The target is a DUF371 domain-containing protein from Thermoprotei.

Target sequence: MEHIIAKGHANIKATHPSTFEVTKENWLTPQGDCIIGISASKSPKQFSKEFKNIAKREDAVILAILLSNGAFDYIIGKGSEKLTFKDNTRMVFRKSSYISNNTVMIKANKAARDISRKLIDKLKKGRILHILLIAISV

Starting nanobody, numbered sequentially along the chain like the target: QVQLVEYGGGSVQAGGYLRLSCVASGSISRFLLMGWYRQAPGKERELVASIIINGTTIYADSVKGRFTISRDNAKNTVYLQMNSLKPEDTAVYYCAAIPLANLGNMYWGQGTQVTVSS

Predicted complex (target, then binder):
């Protein structure tokens, strides 16, 4: 399991139809409509070997739990043998099967626009975002 | 393929306690999550508490510190200990689960009534 802590930001829109992202960068412009958290405590490169090994399995299921100030959401998707976890800045959750060095979940059931608006409203107020990532081999 | 049955609902006075249980049966598999939702008349169904396959628990703010979720994996049972009950806790309580074998569907119980009188 990975536990990532990030911050909300007033410029969060969370309107992107196919992805959502969390970044270690400490800034966000309104054009960043996939970003739901900034100043993340970890990048994909910093994830544990245990999590990466399970997430890289062909049959891996990945659960992302988003928590902020009592609001929450669940995002479910897949791992892949093609995941690299090489990016040192951004983690990207994708509805598609596209993989780059920042991809941490494919075939997600939710993108930024699908995340609970109660949760997004907390993040727009600058509340802390907790992200729990759980990889399961089926 | 999964059936969920809730037990332990009833009527209590404010400040009382109840313990709900939910037993899973049918095509048994590991569950990604199990949890409790509630719905009062004229309101949307809301999460009360969830327990995740790795043991992580999540609580609604309105019940934090009063309610405790737990599970017994050997019995495929999840529990909700409800302490310091308030009239606002009056609702039908539903068990819910997502089995690893069927990630596209959340399965629901039929619900159990909890009534808290002042």
């Amino acid at each position: 399991m990975e536990h990532i802590i990030a911050k909300g930001h007033a410029n969060i829109k969370a309107t992107h139809p196919s992805t959502f992202e969390v970044t270690k960068e400490n800034w966000l412009t309104p054009q960043g409509d996939c970003i739901i958290g900034i100043s993340a405590s970890k990048s994909p490169k910093q994830f544990s070997k245990e999590f990466k090994n399970i997430a890289k399995r062909e049959d891996a299921v990945i659960l992302a739990i988003l928590l902020s100030n009592g609001a929450f959401d669940y995002i479910i998707g897949k791992g892949s043998e093609k995941l690299t976890f090489k990016d040192n800045t951004r983690m990207v959750f994708r509805k598609s099967s596209y993989i780059s060095n920042n991809t941490v979940m494919i075939k997600a059931n939710k993108a930024a626009r699908d995340i609970s608006r109660k949760l997004i409203d907390k993040l727009k107020k600058g509340r802390i975002l907790h992200i729990l990532l759980i990889a399961i081999s089926v | 393929q999964v059936q969920l049955v809730e037990y332990g609902g009833g009527s209590v006075q404010a400040g009382g306690y109840l313990r709900l249980s939910c037993v899973a049966s049918g095509s048994i598999s590991r569950f990604l999550l199990m949890g409790w939702y509630r719905q009062a008349p004229g309101k949307e169904r809301e999460l009360v508490a969830s327990i995740i396959i790795n043991g992580t628990t999540i609580y609604a703010d309105s019940v934090k510190g009063r309610f405790t979720i737990s599970r017994d994996n050997a019995k495929n049972t999840v529990y909700l200990q409800m302490n310091s009950l308030k009239p606002e806790d009056t609702a039908v309580y539903y068990c819910a689960a997502i089995p690893l074998a069927n990630l596209g569907n959340m399965y629901w119980g039929q619900g159990t009534q909890v009534t808290v009188s002042s």

All structures and binding effects described here are computed predictions, and none is an experimental measurement.

Design 1 applies I52N/L103F to the starting nanobody. In CDR2, I52 rests against the target's L63 and I65, while L103 in CDR3 meets target V61 and I76. Predicted binding is much weaker. The model cannot place this binder reliably, so there are no new contacts to read. A polar amide among aliphatic side chains is a plausible cost, but either edit could be responsible. The starting sequence remains the working design.

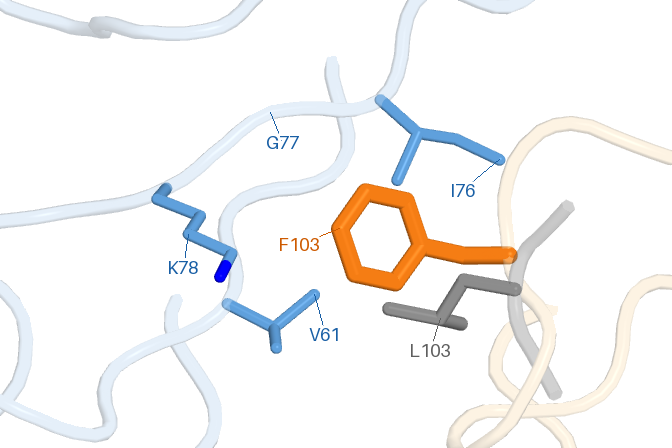
Binder edit L103F beside target V61, I76, G77 and K78, with the old side chain in gray, the new one in orange and target residues in blue. Each close-up shows one of several predicted models, with close polar atoms joined by dashes; the text follows the consensus of the predictions, so the two can differ.

Design 2 makes the CDR3 edits L103W/G104N. The leucine lies against target V61 and I76, and the glycine has no consistent partner. The calculation favors the pair. W103 covers target I76, G77 and K78, and N104 grazes target N109, although binder L32 loses target L63 and binder N54 loosens from target I134. The broad indole probably helps by reaching farther along the strand, but the asparagine may contribute too. This becomes the working design.

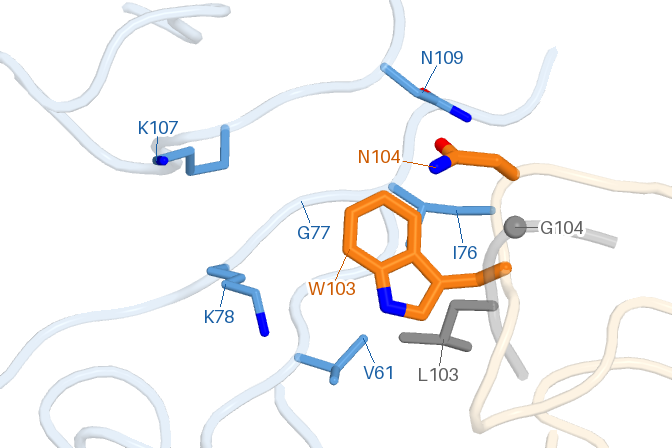
Binder edits L103W/G104N with target V61, I76, G77, K78, K107 and N109.

Design 3 carries I53S/W103L, replacing a CDR2 isoleucine that sits on target I136 and the tryptophan spanning target I76 to K78. Predicted binding is weaker. S53 only brushes I136, and L103 returns to target V61 and I76, while binder L32 regains target L63. Both edits remove nonpolar surface, which likely accounts for the decline, and neither is kept.

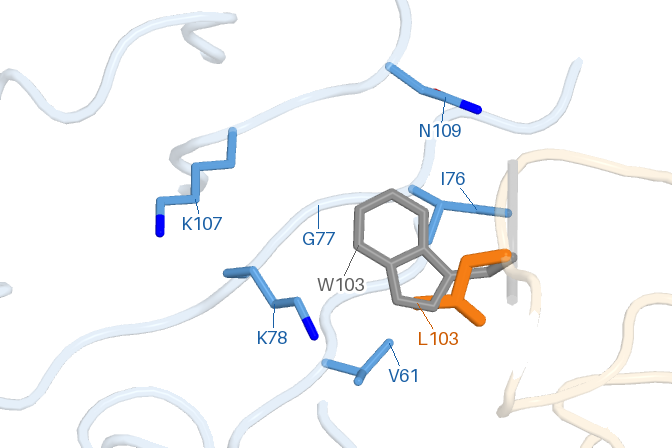
Binder edit W103L with target V61, I76, G77, K78, K107 and N109.

In design 4, I52L/W103L, the same tryptophan edit accompanies a change to I52, which now contacts target L63, I65 and I134. The result is disfavored by the calculation. L52 trades I65 for target I136, and L103 covers target V61 and I76. Binder I98 gains target Y74, but binder L33 and S50 lose their contact and hydrogen bond with that tyrosine, and binder L32 leaves target I76. Moving the side-chain branch at 52 may unsettle its neighbors, though the loss of the indole could also explain the result.

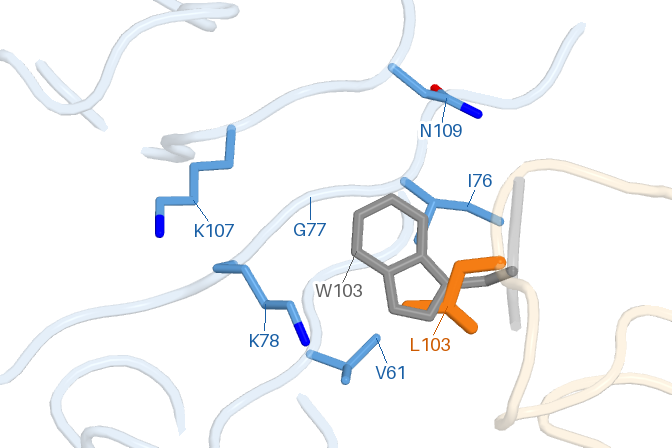
Binder edit W103L near target V61, I76, G77, K78, K107 and N109.

Design 5 combines T56S/W103L. T56 in CDR2 makes only glancing contact with target M1 and I134, whereas W103 lies along target I76 to K78. Here predicted binding is much weaker. S56 keeps just the light touch on M1, and L103 falls back to target V61 and I76. Binder L32 regains target L63, but the hydrogen bond from binder S50 to target Y74 disappears. That bond and the missing indole may both matter, although the contacts do not fully explain so large a drop.

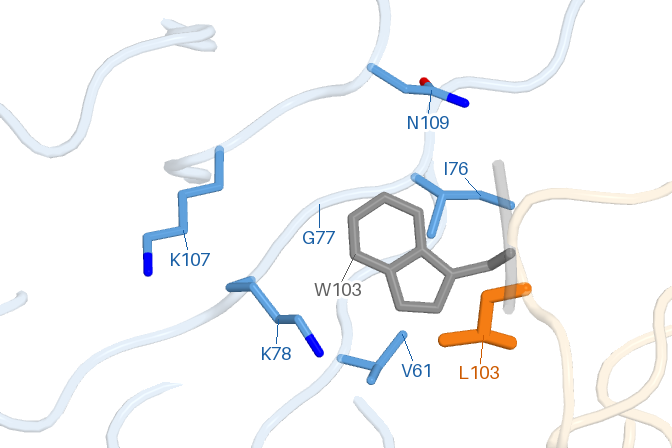
Binder edit W103L among target V61, I76, G77, K78, K107 and N109.

Design 6, I98L/W103L, changes two CDR3 residues that both lean on target I76, with the tryptophan also reaching G77 and K78. The calculation strongly disfavors it. Both leucines still contact I76, L103 exchanges G77 and K78 for target V61, and binder L32 recovers target L63. These modest changes leave the size of the penalty unexplained. One possibility is that the beta-branched isoleucine helps hold the loop in shape.

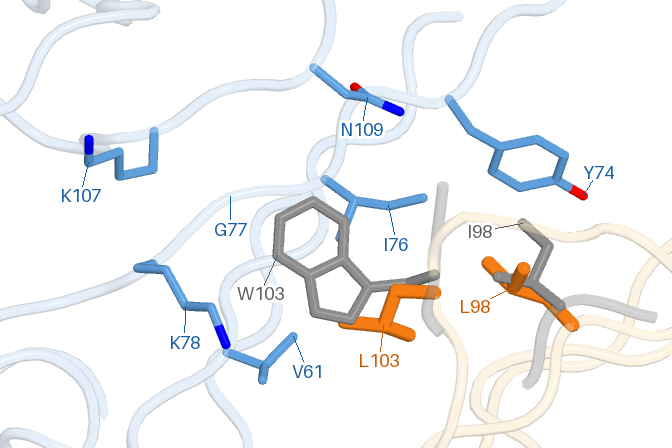
Binder edits I98L/W103L with target V61, Y74, I76, G77, K78, K107 and N109.

Design 7 turns to CDR2 with I53L/N54R. I53 rests on target I136, and N54 lightly touches target I134. Predicted binding comes out weaker. L53 preserves the I136 contact, R54 merely skims that same residue, and binder L32 again picks up target L63. The arginine is the likelier liability, since it brings a charge to a nonpolar patch without finding a partner, but the pair does not separate the two effects. Design 2 remains the working design.

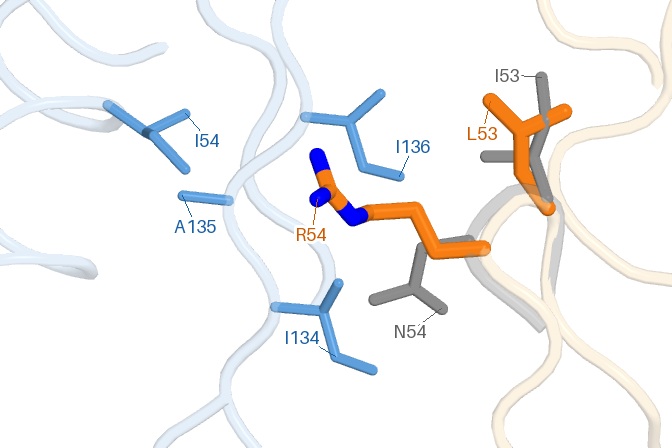
Binder edits I53L/N54R with the target's I54, I134, A135 and I136.

Design 8 introduces T56I/I58N. T56 sits at the fringe of target M1 and I134, and I58 nestles against target I65 and L132. This combination is strongly disfavored by the calculation, which finds no dependable arrangement for the complex. An asparagine at 58 would have to give up water to face two aliphatic residues, a likely cost, though the bulkier residue at 56 cannot be excluded as a cause.

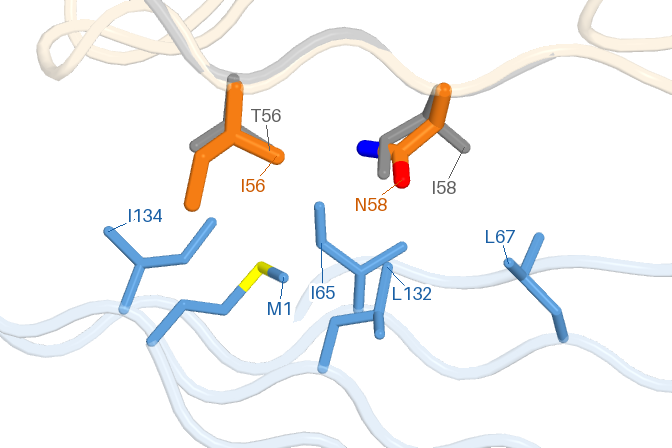
Binder edits T56I/I58N laid onto the working design's pose, with target M1, I65, L67, L132 and I134.

Design 9 is I52Q/I98T. The first isoleucine contacts target L63, I65 and I134, and the second contacts target I76. Predicted binding is weaker, and the binder shifts on the target. Q52 hydrogen-bonds to the backbone of target A135 and lies against I136, while T98 hardly reaches I76. Binder L33 moves from target Y74 to I136, binder Y37 moves from target F72 to I65, binder E44 meets target S68, and binder L32 loses I76. The new contacts apparently do not repay the hydrophobic fit given up, so both edits are dropped.

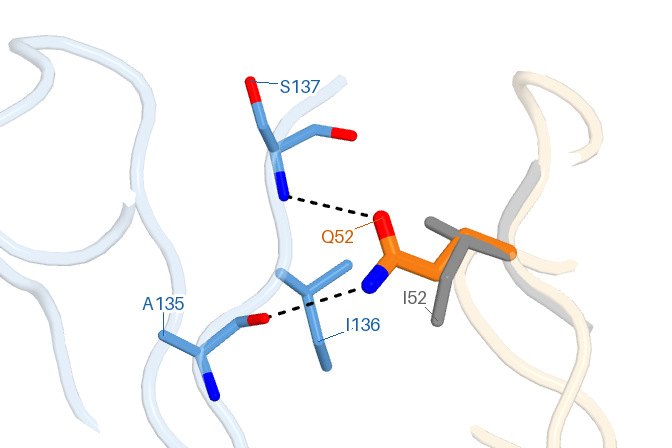
Binder edit I52Q, with the earlier binder laid onto the new pose, beside target A135, I136 and S137.

Design 10 alters CDR3 through I98W/L100T, where I98 touches target I76 and L100 touches target V138. The calculation disfavors it by a wide margin and yields no trustworthy pose. Tryptophan may be too large for the space at 98, and threonine offers V138 less nonpolar surface, but without a reliable structure both explanations are tentative.

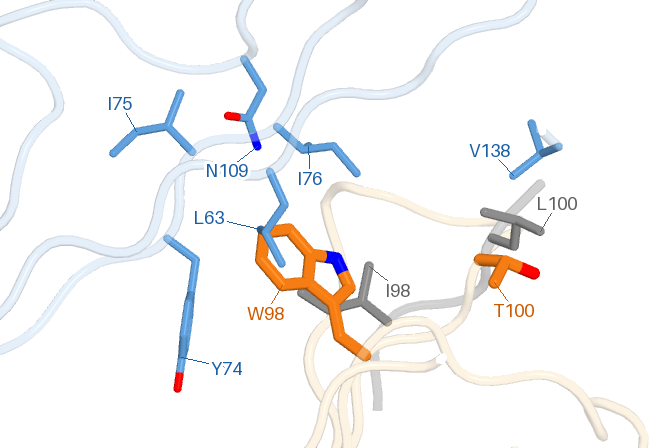
Binder edits I98W/L100T with target L63, Y74, I75, I76, N109 and V138.

Design 11, I52L/I98V, makes conservative changes to the isoleucine facing target L63, I65 and I134 and the one facing target I76. Weaker binding is predicted. L52 keeps L63 and I134 but not I65, and the shorter V98 only grazes I76, although binder W103 adds target V61. With W103 retained, the decline suggests that at least one of these sites is sensitive to exact shape as well as hydrophobicity. Design 2 is still the working design.

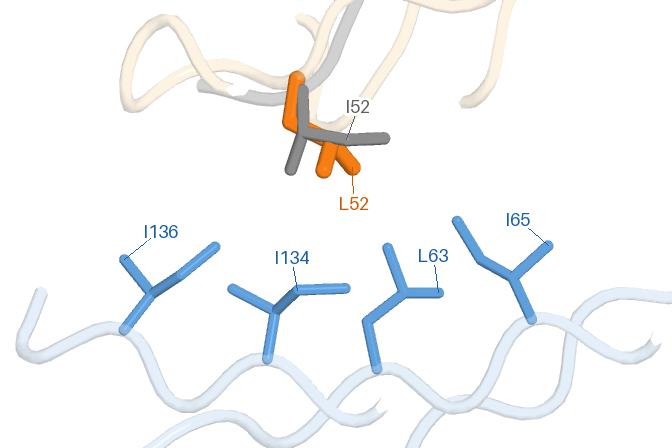
Binder edit I52L with target L63, I65, I134 and I136.

Design 12 pairs I53L/L100F. The outgoing residues contact target I136 and V138, respectively. Predicted binding is stronger. L53 stays on I136, while F100 bridges target V61 and V138. Nearby, binder I98 gains target Y74 and binder W103 gains target V61. The phenyl ring probably fills space that leucine leaves open and helps seat CDR3. I53L also appears in the disfavored design 7, which points toward L100F without isolating it. Both edits enter the working design.

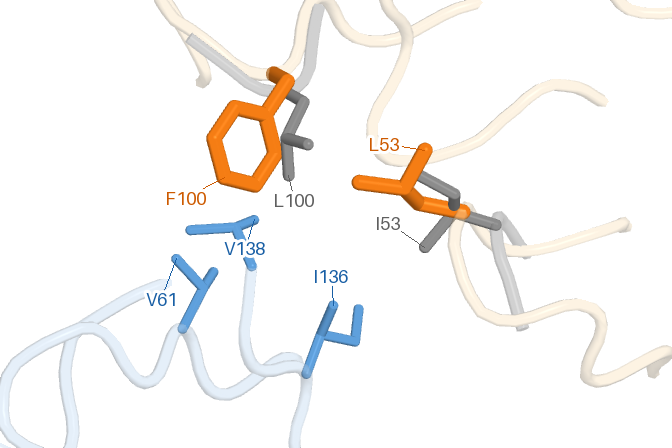
Binder edits I53L/L100F with target V61, I136 and V138.

Design 13 tests I58V/W103L on this background. I58 contacts target I65 and L132, and W103 now reaches target V61, I76, K78 and N109. Predicted binding is far weaker. V58 retains only L132, and L103 only I76. Shrinking both side chains likely leaves gaps under CDR2 and CDR3 at once, so neither edit is carried forward.

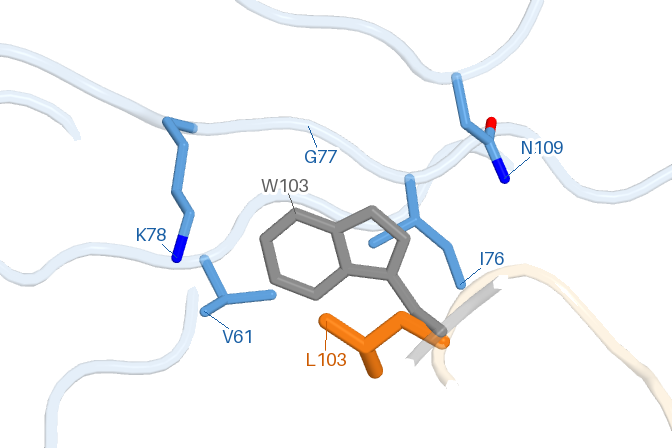
Binder edit W103L with target V61, I76, G77, K78 and N109.

Design 14 has R30W/W103I. R30 in CDR1 just brushes target V138, and W103 spans target V61, I76, K78 and N109. The calculation strongly disfavors these edits. W30 finds no lasting partner, and I103 contacts target V61, I76 and G77 but misses K78 and N109. Binder N54 and F100 gain target I134 and I136, respectively, while framework residue Y37 loses target F72 and Y74, including its hydrogen bond to the tyrosine. The smaller residue at 103 and the loosened framework contact are both plausible causes. Design 12 remains the working design.

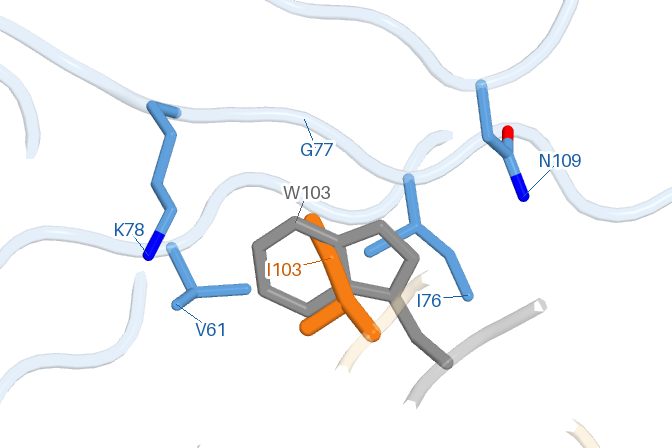
Binder edit W103I with target V61, I76, G77, K78 and N109.

Design 15 edits CDR1 with I28L/L33V. I28 has no persistent target contact, and L33 lies against target Y74. Predicted binding is much stronger. L28 still stays clear of the target, whereas V33 contacts both target L63 and Y74. Binder E44 forms a salt bridge with target K122, binder E46 meets target G70, and binder N104 hydrogen-bonds to target N109, as the W103 side chain loses its packing there. The compact valine may let the binder settle more closely, though an indirect effect of L28 on the loop is also possible. Both edits are kept.

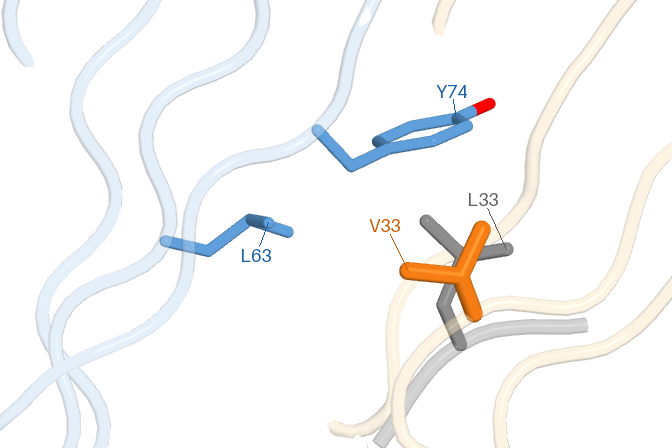
Binder edit L33V with target L63 and Y74.

Design 15 is the best overall. It carries I28L/L33V/I53L/L100F/L103W/G104N, has a confidently modelled interface, and is predicted to bind much more strongly than the starting nanobody.

Final sequence: QVQLVEYGGGSVQAGGYLRLSCVASGSLSRFLVMGWYRQAPGKERELVASIILNGTTIYADSVKGRFTISRDNAKNTVYLQMNSLKPEDTAVYYCAAIPFANWNNMYWGQGTQVTVSS

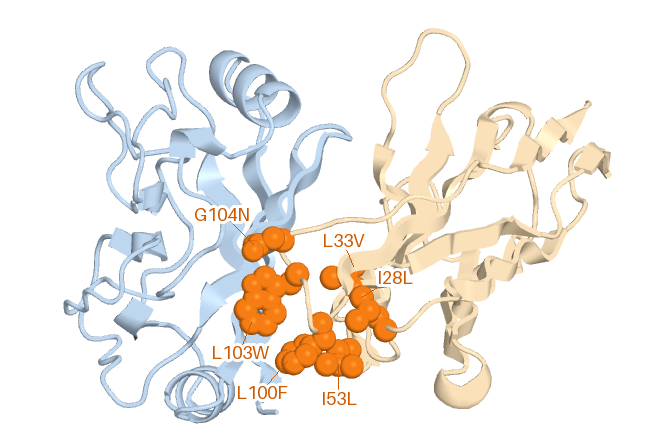
The final complex, with the target in pale blue, the binder in pale orange and side chains that differ from the start as orange spheres.

On this target, the predictions favor a close nonpolar fit to the exposed strands, with the caveat that every edit was assessed as part of a pair. In CDR3, they favor aromatic residues at 100, across target V61 and V138, and at 103, where tryptophan covers target V61, I76 and K78 and its backbone hydrogen-bonds to N109. Isoleucine is preferred at binder 98 near target Y74 and I76, at 52 against target L63 and I134, and at 58 against target I65 and L132. Binder 53 suits leucine or isoleucine on target I136, and the best design has a compact valine at 33 against target L63 and Y74.

The framework also carries the modelled interface. Binder Y37, L47 and W108 gather around target F72, and binder Y37 and S50 hydrogen-bond to target Y74. The polar pairs of binder E44 with target K122 and binder N104 with target N109 are also worth preserving. The calculation disfavors every design that replaces W103 with an aliphatic residue, changes I52, I58 or I98, or puts a polar side chain at 53 or 100. Added bulk is no general remedy, since designs with W30, R54 or W98 also lose ground; the larger side chains that the predictions favor are those that reach additional target surface.